# Side-chain changes in a nanobody modelled against a Mycobacteriaceae monooxygenase

A helical glutamine stood out in the target site, offering its amide to the backbone of the binder's CDR3 loop. Around it lay acidic side chains, an arginine, a tyrosine and a strand phenylalanine. The target was a monooxygenase from Mycobacteriaceae, possibly a single domain of it, and the binder was a 121-residue nanobody. All structures and binding effects below were predicted by models, and experiments might show otherwise.

Target sequence: MSIHADRAATVGVVLMKSEEAQAVVEYCRDCDPSITVTDCGTYFLLQSTGDIRIPLPEVAEYLGKPLGLSRFLVVMSTYYGRVQTTDDEFVVTPEVTQFEGVQGAPAR

Starting nanobody sequence: QVQLQESGGGLVQAGGSLRLSCAASGRTSRPIGMGWYRQAPGKERELVATIRIAGRTKYADSVRGRFTIARDNAKNTVYLQMNSLNPEDTAVYYCNAVRLPLGSIEEEEYWGQGTQVTVSS

Folding the sequences together gives this model.
């Protein structure tokens, strides 16, 4: 079941279990249930068929203390997709098109 | 284990106001949701209001505009300001909290012992 859902996902983020990762999971459960969260023992796996957007100030409300980008990146062990970051948000989007649409992906 | 301690109930005249408080204590990550339910004699327990950590609220139709829920996340405390009370608001009011234990994605739900609110005509 979860394996099948994982193969449908286009983006992923791996968070080592921690109070910060827990706060991200709580945020997703409460505010963005389109993100699938899987308990993988020592880490959480976040997956989506669209964007994963992690607004750090909103997650900090769940953490109970400030959460900056640098601290978040310590917790995030890896990702799948294209990353864009600001001081306030970590975003993973599906891979943007290659240079050639022959394989079905649209050009940028 | 989370323990919920309610306070602020009592007897009040119709048209009056009360403020309920509920503090969560014990082994605590912050509850992701807190709120109030009530139960009048002979009736089922019903939702009154809930609030999530990010501030999103939900109210029963019967209290909308009269009751306001607020939350102090630093203290894990939720408040219910009850204005324009009428005898139909007479009930035992129960605090409720929902959390995810650290390292888990399974929600746990907790209830207080309840505080009596009585509105006299």
């Amino acid at each position: 079941m979860s394996i099948h859902a994982d193969r449908a996902a286009t983006v992923g983020v791996v968070l080592m279990k921690s109070e910060e990762a827990q706060a991200v999971v709580e945020y997703c459960r409460d505010c963005d249930p389109s993100i699938t969260v899987t308990d993988c023992g020592t880490y959480f796996l976040l997956q989506s068929t669209g964007d994963i957007r992690i607004p750090l100030p909103e997650v900090a409300e769940y953490l109970g203390k400030p959460l900056g980008l640098s601290r978040f990146l310590v917790v995030m062990s890896t990702y799948y997709g294209r990353v864009q970051t600001t001081d306030d948000e970590f975003v993973v989007t599906p891979e943007v098109t290659q240079f050639e649409g022959v394989q079905g992906a649209p050009a940028r | 284990q989370v323990q919920l301690q309610e306070s602020g109930g009592g007897l009040v005249q119709a048209g009056g106001s009360l403020r309920l408080s509920c503090a969560a204590s014990g082994r605590t990550s912050r509850p992701i949701g807190m709120g109030w339910y009530r139960q009048a004699p002979g009736k089922e327990r019903e939702l009154v209001a809930t609030i999530r950590i990010a501030g999103r609220t939900k109210y029963a139709d019967s209290v909308r505009g009269r009751f306001t829920i607020a939350r102090d996340n630093a203290k894990n405390t939720v408040y219910l300001q009850m204005n324009s009370l009428n005898p139909e608001d007479t009930a035992v009011y129960y605090c409720n909290a929902v959390r995810l234990p650290l390292g888990s994605i399974e929600e746990e739900e907790y209830w207080g012992q309840g505080t009596q609110v009585t509105v006299s005509s």

Residues were numbered sequentially along each chain, without an antibody numbering scheme. Every change was made in the binder, and each step was compared with the best design up to that point, called the working design.

## Step 1: L100K

Binder Leu100, in CDR3, lay against target Glu26. When binding was assessed for L100K, the variant was predicted to bind far less strongly than the working design. It could not be placed reliably on the target. Although lysine might have paired with the glutamate, the position probably needed nonpolar contact more than charge, especially with target Arg29 nearby.

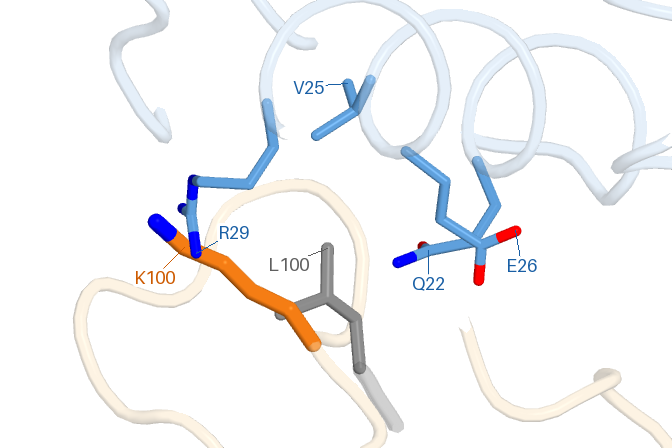
L100K, laid onto the earlier design's pose near target Gln22, Val25, Glu26 and Arg29, with the old side chain gray, the new one orange and target residues blue. Throughout, dashed lines are the polar contacts of just the one model drawn; the discussion ignores those that don't recur across predictions.

## Step 2: I32H

Binder Ile32, in CDR1, also rested against target Glu26. The I32H variant's modelled engagement with the target likely faded. Histidine touched target Glu26 and Tyr62 and hydrogen-bonded to target Asp30. These added contacts did not explain the decline.

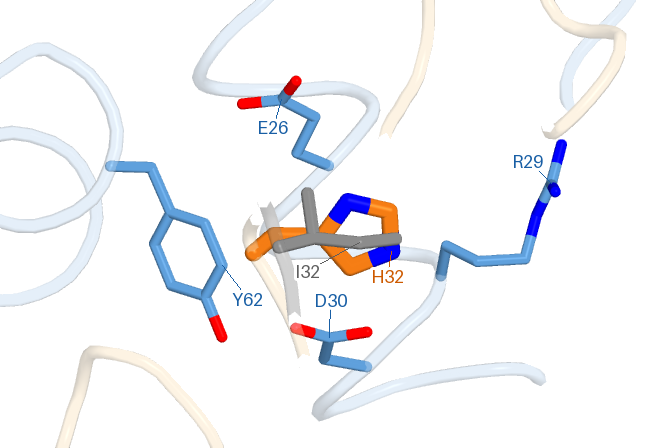
I32H beside target Glu26, Arg29, Asp30 and Tyr62.

## Step 3: S29D + R30H

In CDR1, binder Ser29 had no lasting target contact, while binder Arg30 hydrogen-bonded to the backbone of target Glu61 and met Gly64. Applied together, S29D + R30H were predicted to be highly detrimental to binding. No dependable complex emerged. Adding an acid and removing a cation may both have been unfavorable opposite this acidic surface, but their effects were not separated.

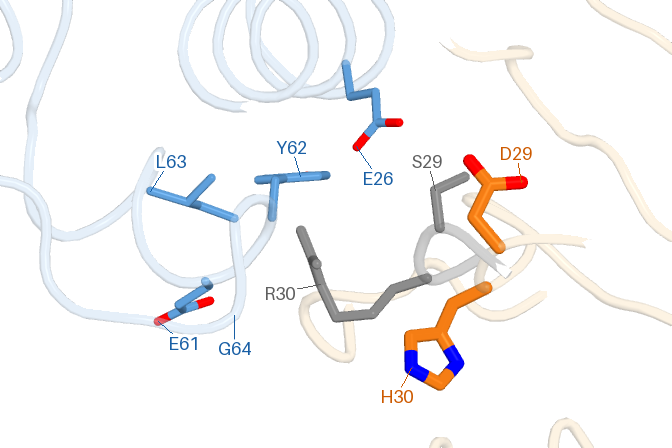
S29D + R30H near target Glu26, Glu61, Tyr62, Leu63 and Gly64.

## Step 4: R56Y + G103S

Binder Arg56, in CDR2, hydrogen-bonded to the backbone of target Asp30, and the backbone of binder Gly103, in CDR3, bonded to target Lys17 and Gln22. With R56Y + G103S in place, predicted binding fell sharply. The variant's position on the target was uncertain. Either losing the arginine or adding a side chain at the glycine could have been responsible.

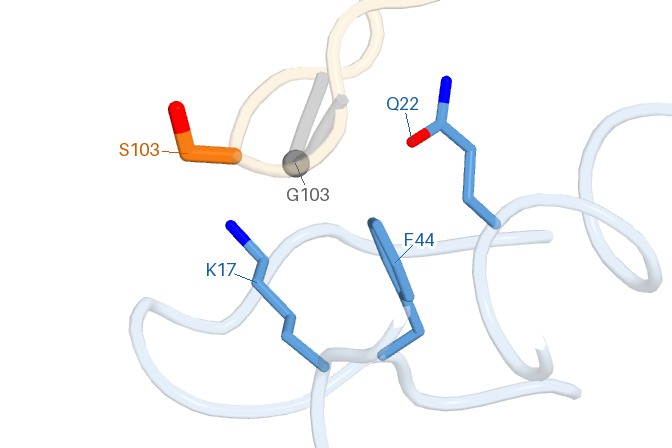
G103S near target Lys17, Gln22 and Phe44.

## Step 5: L102H

Binder Leu102, in CDR3, leaned on target Gln22. Versus the working design, the L102H variant was probably the weaker binder, as modelled. Histidine contacted target Ser18 instead. A flat, polar ring may have covered this end of the helix less well than a branched aliphatic group.

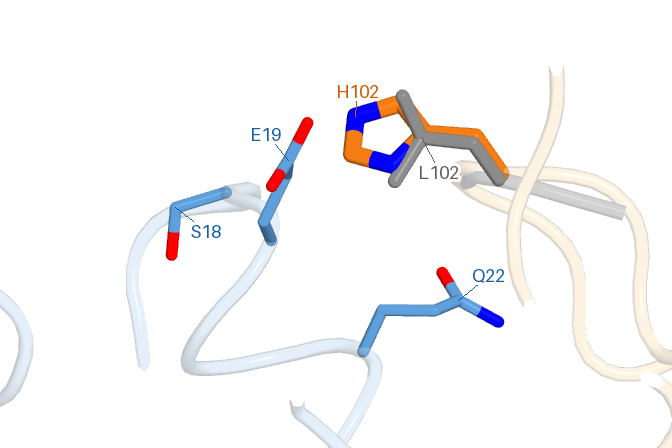
L102H beside target Ser18, Glu19 and Gln22.

## Step 6: I53L

Binder Ile53, in CDR2, sat against target Glu61 and Tyr62. The I53L variant was predicted to bind less strongly than the working design. Leucine retained only the tyrosine contact. Since the two side chains are isomers, the loss suggested that shape mattered here, with isoleucine's branch near the backbone fitting better.

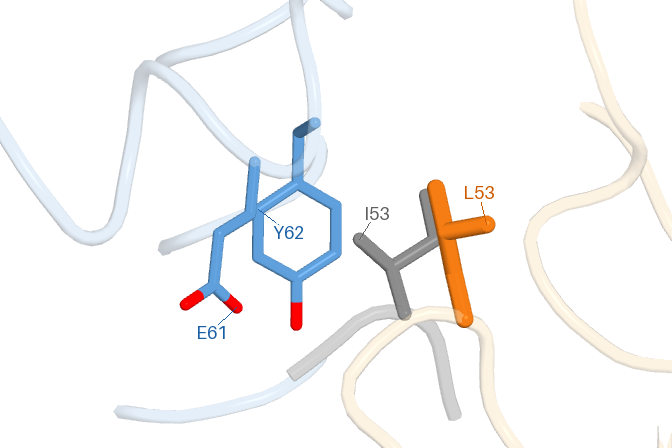
I53L beside target Glu61 and Tyr62.

## Step 7: I105L

Binder Ile105, in CDR3, contacted target strand residues Asp39 and Phe44, and its backbone hydrogen-bonded to target Arg29. Predicted engagement with the target likely intensified in the I105L variant. Leucine kept these interactions and also reached target Val37 and Thr38, so branching farther from the backbone apparently filled the space along the strand better. Binder Leu100 gained contact with target Arg29, while binder Glu107 lost its salt bridge to that residue. I105L was carried forward in the working design.

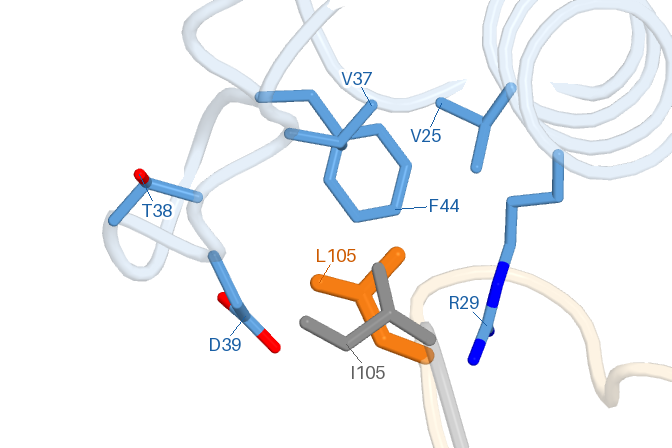
I105L among target Val25, Arg29, Val37, Thr38, Asp39 and Phe44.

## Step 8: P101H

The backbone of binder Pro101, in CDR3, hydrogen-bonded to target Gln22. In this binder, P101H was predicted to be severely detrimental to binding. The nanobody shifted, and histidine found no persistent partner. Binder Leu102 lost contact with target Glu19, binder Ser104 with target Gln22, and binder Leu105 with target Thr38. Proline's rigid ring had probably held the loop in a shape that served these neighbors.

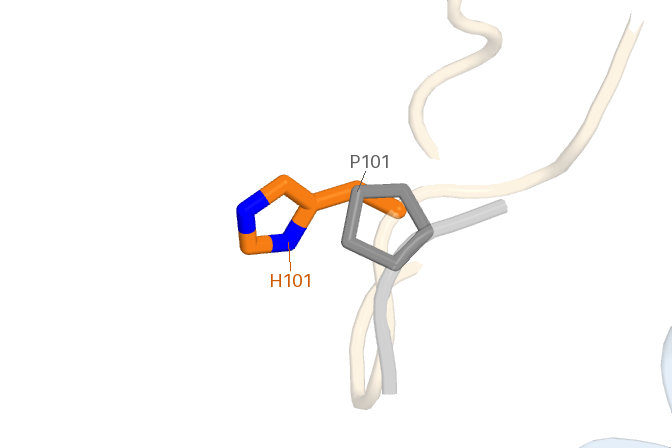
P101H, with no target residue close enough to be drawn.

## Step 9: S104G

Binder Ser104 made a backbone hydrogen bond to target Gln22. With S104G in place, computed binding fell. Glycine preserved the bond, so the contacts offered no explanation. A more flexible CDR3, costlier to order on binding, was one possibility.

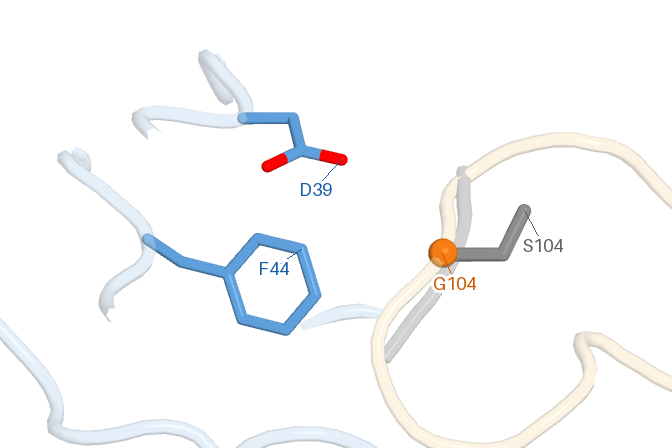
S104G near target Asp39 and Phe44.

## Step 10: L100F

Binder Leu100 now touched both target Glu26 and Arg29. Against the working design, the L100F variant was predicted to be the weaker binder. Phenylalanine met the same residues, but binder Pro101 lost its backbone bond to target Gln22. The larger ring may have nudged the loop out of position. Together with the lysine result, this pointed to a preference for a medium-sized nonpolar side chain.

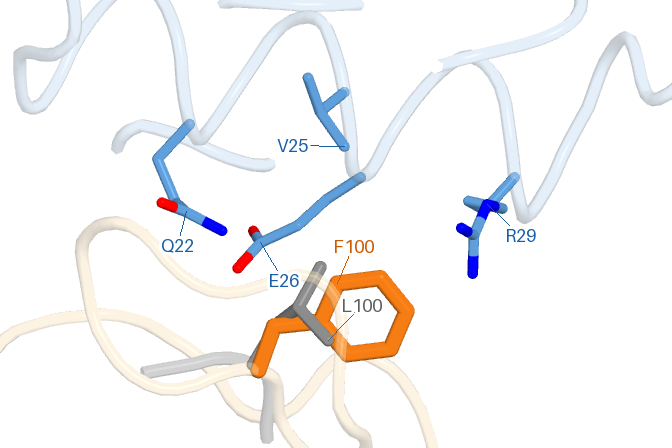
L100F beside target Gln22, Val25, Glu26 and Arg29.

## Step 11: G103H

Binder Gly103 held target Lys17 and Gln22 through backbone hydrogen bonds. On assessment, the G103H variant was expected to bind far less strongly than the working design. Histidine kept those bonds and added contact with target Lys17, so no missing interaction accounted for the drop. The loop may have required a backbone conformation that only glycine adopts easily.

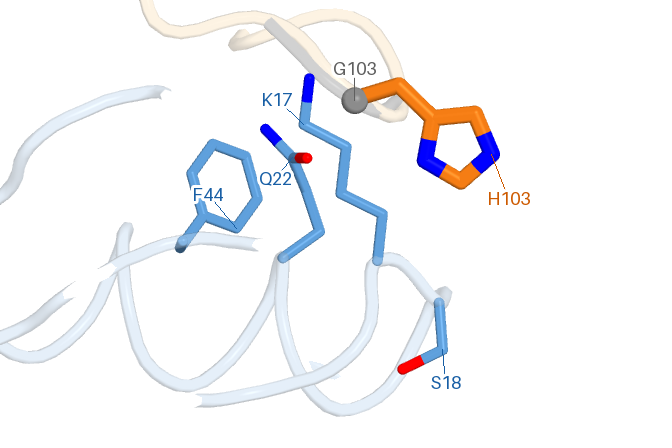
G103H beside target Lys17, Ser18, Gln22 and Phe44.

## Step 12: G103T

Threonine next replaced binder Gly103, the backbone partner of target Lys17 and Gln22. The G103T variant's modelled engagement likely faded to a large degree. No trustworthy binding arrangement was found. Serine (in a paired change), histidine and threonine had now all accompanied large predicted losses, consistent with a turn that tolerated side chains poorly.

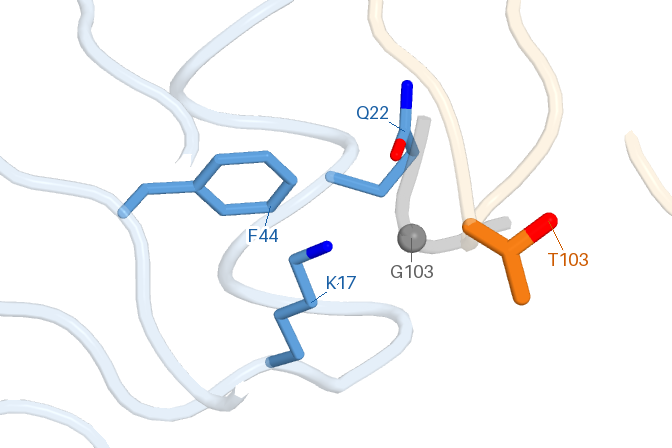
G103T near target Lys17, Gln22 and Phe44.

## Step 13: I32N + R52N

Binder Ile32 contacted target Glu26, and binder Arg52, in CDR2, lay against target Asp30 and formed a salt bridge with it. I32N + R52N was predicted to be detrimental to binding. Binder Asn32 still met target Glu26, binder Asn52 hydrogen-bonded to target Asp30 and Tyr62, and binder Ala54 gained contact with that tyrosine. However, binder Arg30 lost its hydrogen bond and salt bridge to target Glu61. Neutral bonds may have been poor substitutes for charge pairs, although neither change was isolated.

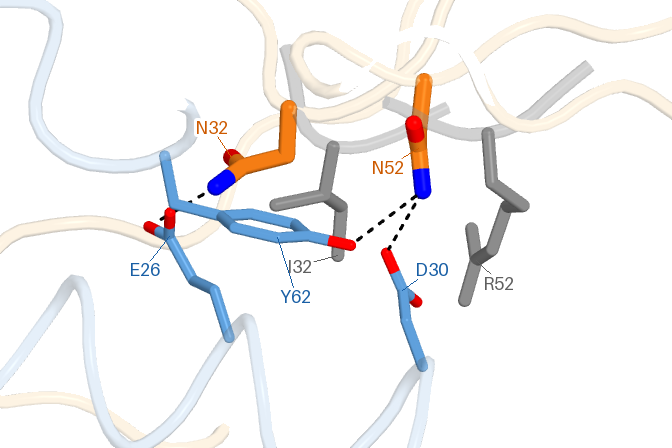
I32N + R52N beside target Glu26, Asp30 and Tyr62.

## Step 14: L102I

Binder Leu102 at this point rested against target Glu19 and Gln22. With L102I in place, predicted binding stayed about level. Isoleucine kept those contacts and added target Ser18. Unlike binder positions 53 and 105, this one seemed indifferent to where the aliphatic chain branched. The working design retained leucine.

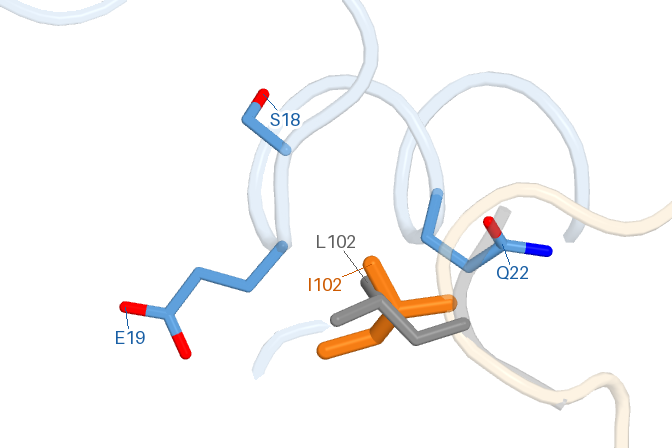
L102I beside target Ser18, Glu19 and Gln22.

## Step 15: R30Q + I53M

Binder Arg30 engaged target Glu61 through a backbone hydrogen bond and a salt bridge and touched Gly64, while binder Ile53 met target Glu61 and Tyr62. Relative to the working design, the modelled R30Q + I53M variant was probably the weaker binder. Glutamine only grazed target Glu26, Glu61, Tyr62 and Gly64, whereas methionine kept isoleucine's partners. Loss of the positive charge was a plausible cause, but a poorer methionine fit could not be excluded.

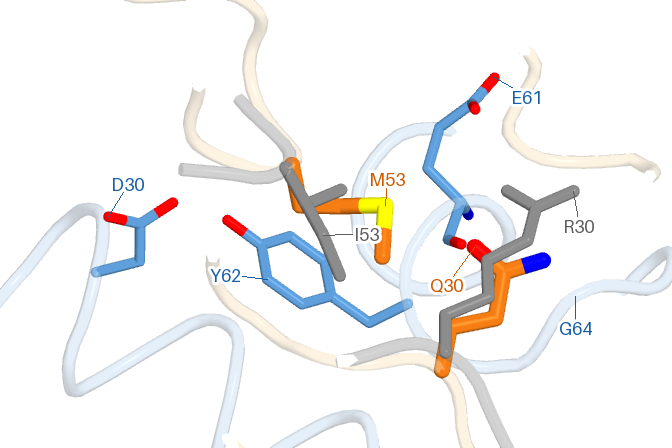
R30Q + I53M near target Asp30, Glu61, Tyr62 and Gly64.

## Step 16: R52Y + E107Q

Binder Arg52 was paired with target Asp30, and binder Glu107, in CDR3, only brushed target Arg29. The R52Y + E107Q variant was predicted to bind much less strongly than the working design. Tyrosine scarcely reached the aspartate, and glutamine made no consistent contact. The broken salt bridge seemed the likelier cause, though the changes were not separated.

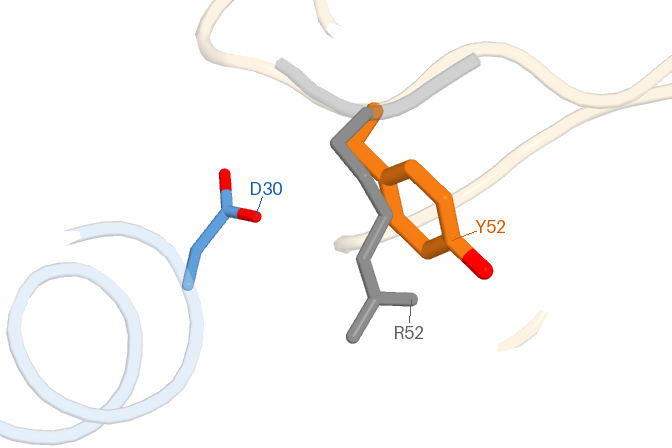
R52Y near target Asp30.

## Step 17: R56S + E107F

Binder Arg56 now also formed a salt bridge with target Asp30, while binder Glu107 had marginal contact with target Arg29. The R56S + E107F variant's predicted engagement likely faded. Serine lost touch with the target, and phenylalanine only skimmed Arg29. Binder Ile32 gained contact with target Asp30, but binder Leu100 separated from target Arg29. Removing either charge might have contributed.

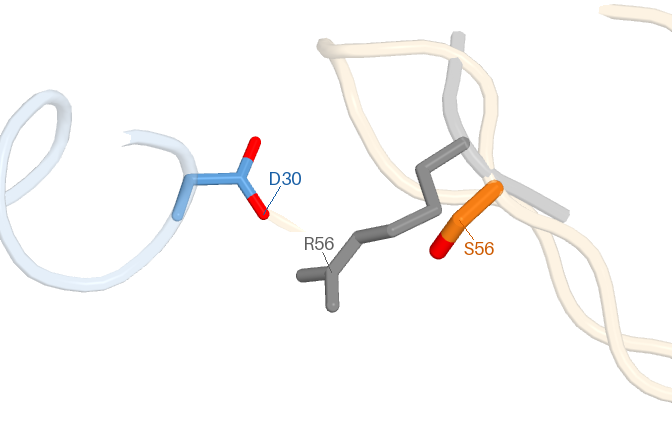
R56S near target Asp30.

## Step 18: I32Y + A54H

Binder Ile32 lay against target Glu26, and binder Ala54, in CDR2, made only glancing contact with target Asp30, Cys31 and Tyr62. Applied to this binder, I32Y + A54H was predicted to be beneficial for binding. Histidine nestled against those same residues and hydrogen-bonded to target Tyr62, whereas binder Tyr32 had no stable target contact. Binder Arg30 gave up its bonds to target Glu61, formed salt bridges with target Glu19 and Glu26, and touched Gln22. Histidine may have filled a gap while the CDR1 change let the arginine relocate, but neither could be credited alone. Both were carried forward.

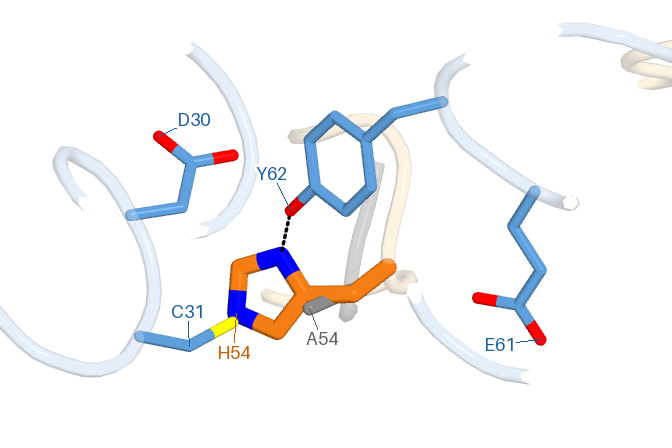
A54H beside target Asp30, Cys31, Glu61 and Tyr62.

## Step 19: R52L

Binder Arg52 still formed its salt bridge with target Asp30. With R52L in place, predicted binding fell steeply. Leucine touched the aspartate but could not complement its charge. Binder Tyr32 gained contact with target Glu26, while binder Arg30 lost target Glu19, Gln22 and Glu26. In line with the paired asparagine and tyrosine changes, this single change suggested that Arg52 anchored the interface, perhaps steadying CDR1 as well.

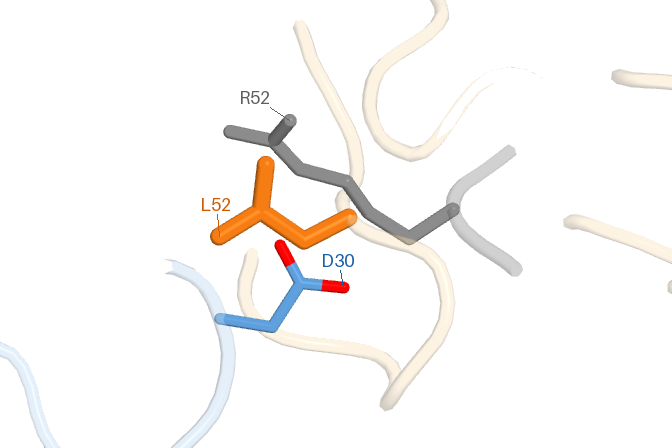
R52L beside target Asp30.

## Final design

The best design overall came from step 18 and carried I32Y + A54H + I105L. It was predicted to bind far better than the starting nanobody, with moderate confidence in the modelled interface. In its final model, the salt bridge between binder Glu107 and target Arg29 was present again.

Final nanobody sequence: QVQLQESGGGLVQAGGSLRLSCAASGRTSRPYGMGWYRQAPGKERELVATIRIHGRTKYADSVRGRFTIARDNAKNTVYLQMNSLNPEDTAVYYCNAVRLPLGSLEEEEYWGQGTQVTVSS

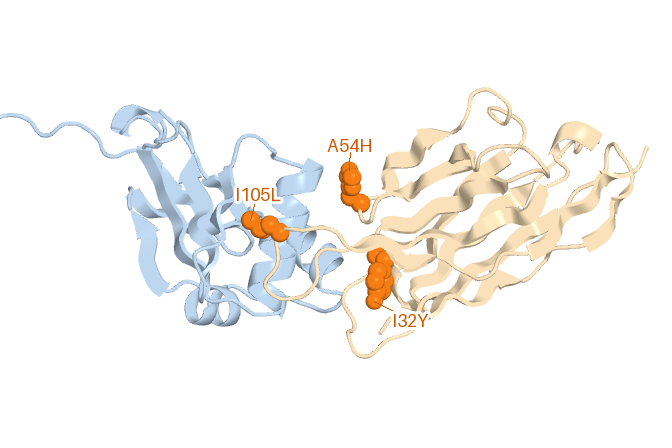
The whole final complex, with the target pale blue, the binder pale orange and side chains that differ from the start shown as orange spheres.

## What the predictions favored at this site

Around target Lys17 and Gln22, the predictions favored a precisely shaped CDR3 that bonded through its backbone, with binder Pro101, Gly103 and Ser104 retained. Aliphatic side chains suited the flanking binder positions: leucine at 100 against target Glu26 and Arg29, leucine or isoleucine at 102 near target Glu19, and leucine at 105 against target Val37, Thr38, Asp39 and Phe44.

The acidic helix favored well-placed positive charge. Binder Arg52 opposite target Asp30 had the clearest support. Binder Arg30, which finally paired with target Glu19 and Glu26, and binder Arg56 appeared useful, although each was replaced only alongside another change. Near target Tyr62, the preferred binder residues were Ile53 and His54, the latter assessed only together with Tyr32.

The predictions argued against adding a side chain at binder position 103, removing the proline at 101, putting glycine at 104 or histidine at 102, placing a charged or bulky group at 100, and neutralizing these arginines. Extra contacts alone did not ensure better predicted binding, which seemed to depend more on loop shape, side-chain fit and charge pairing.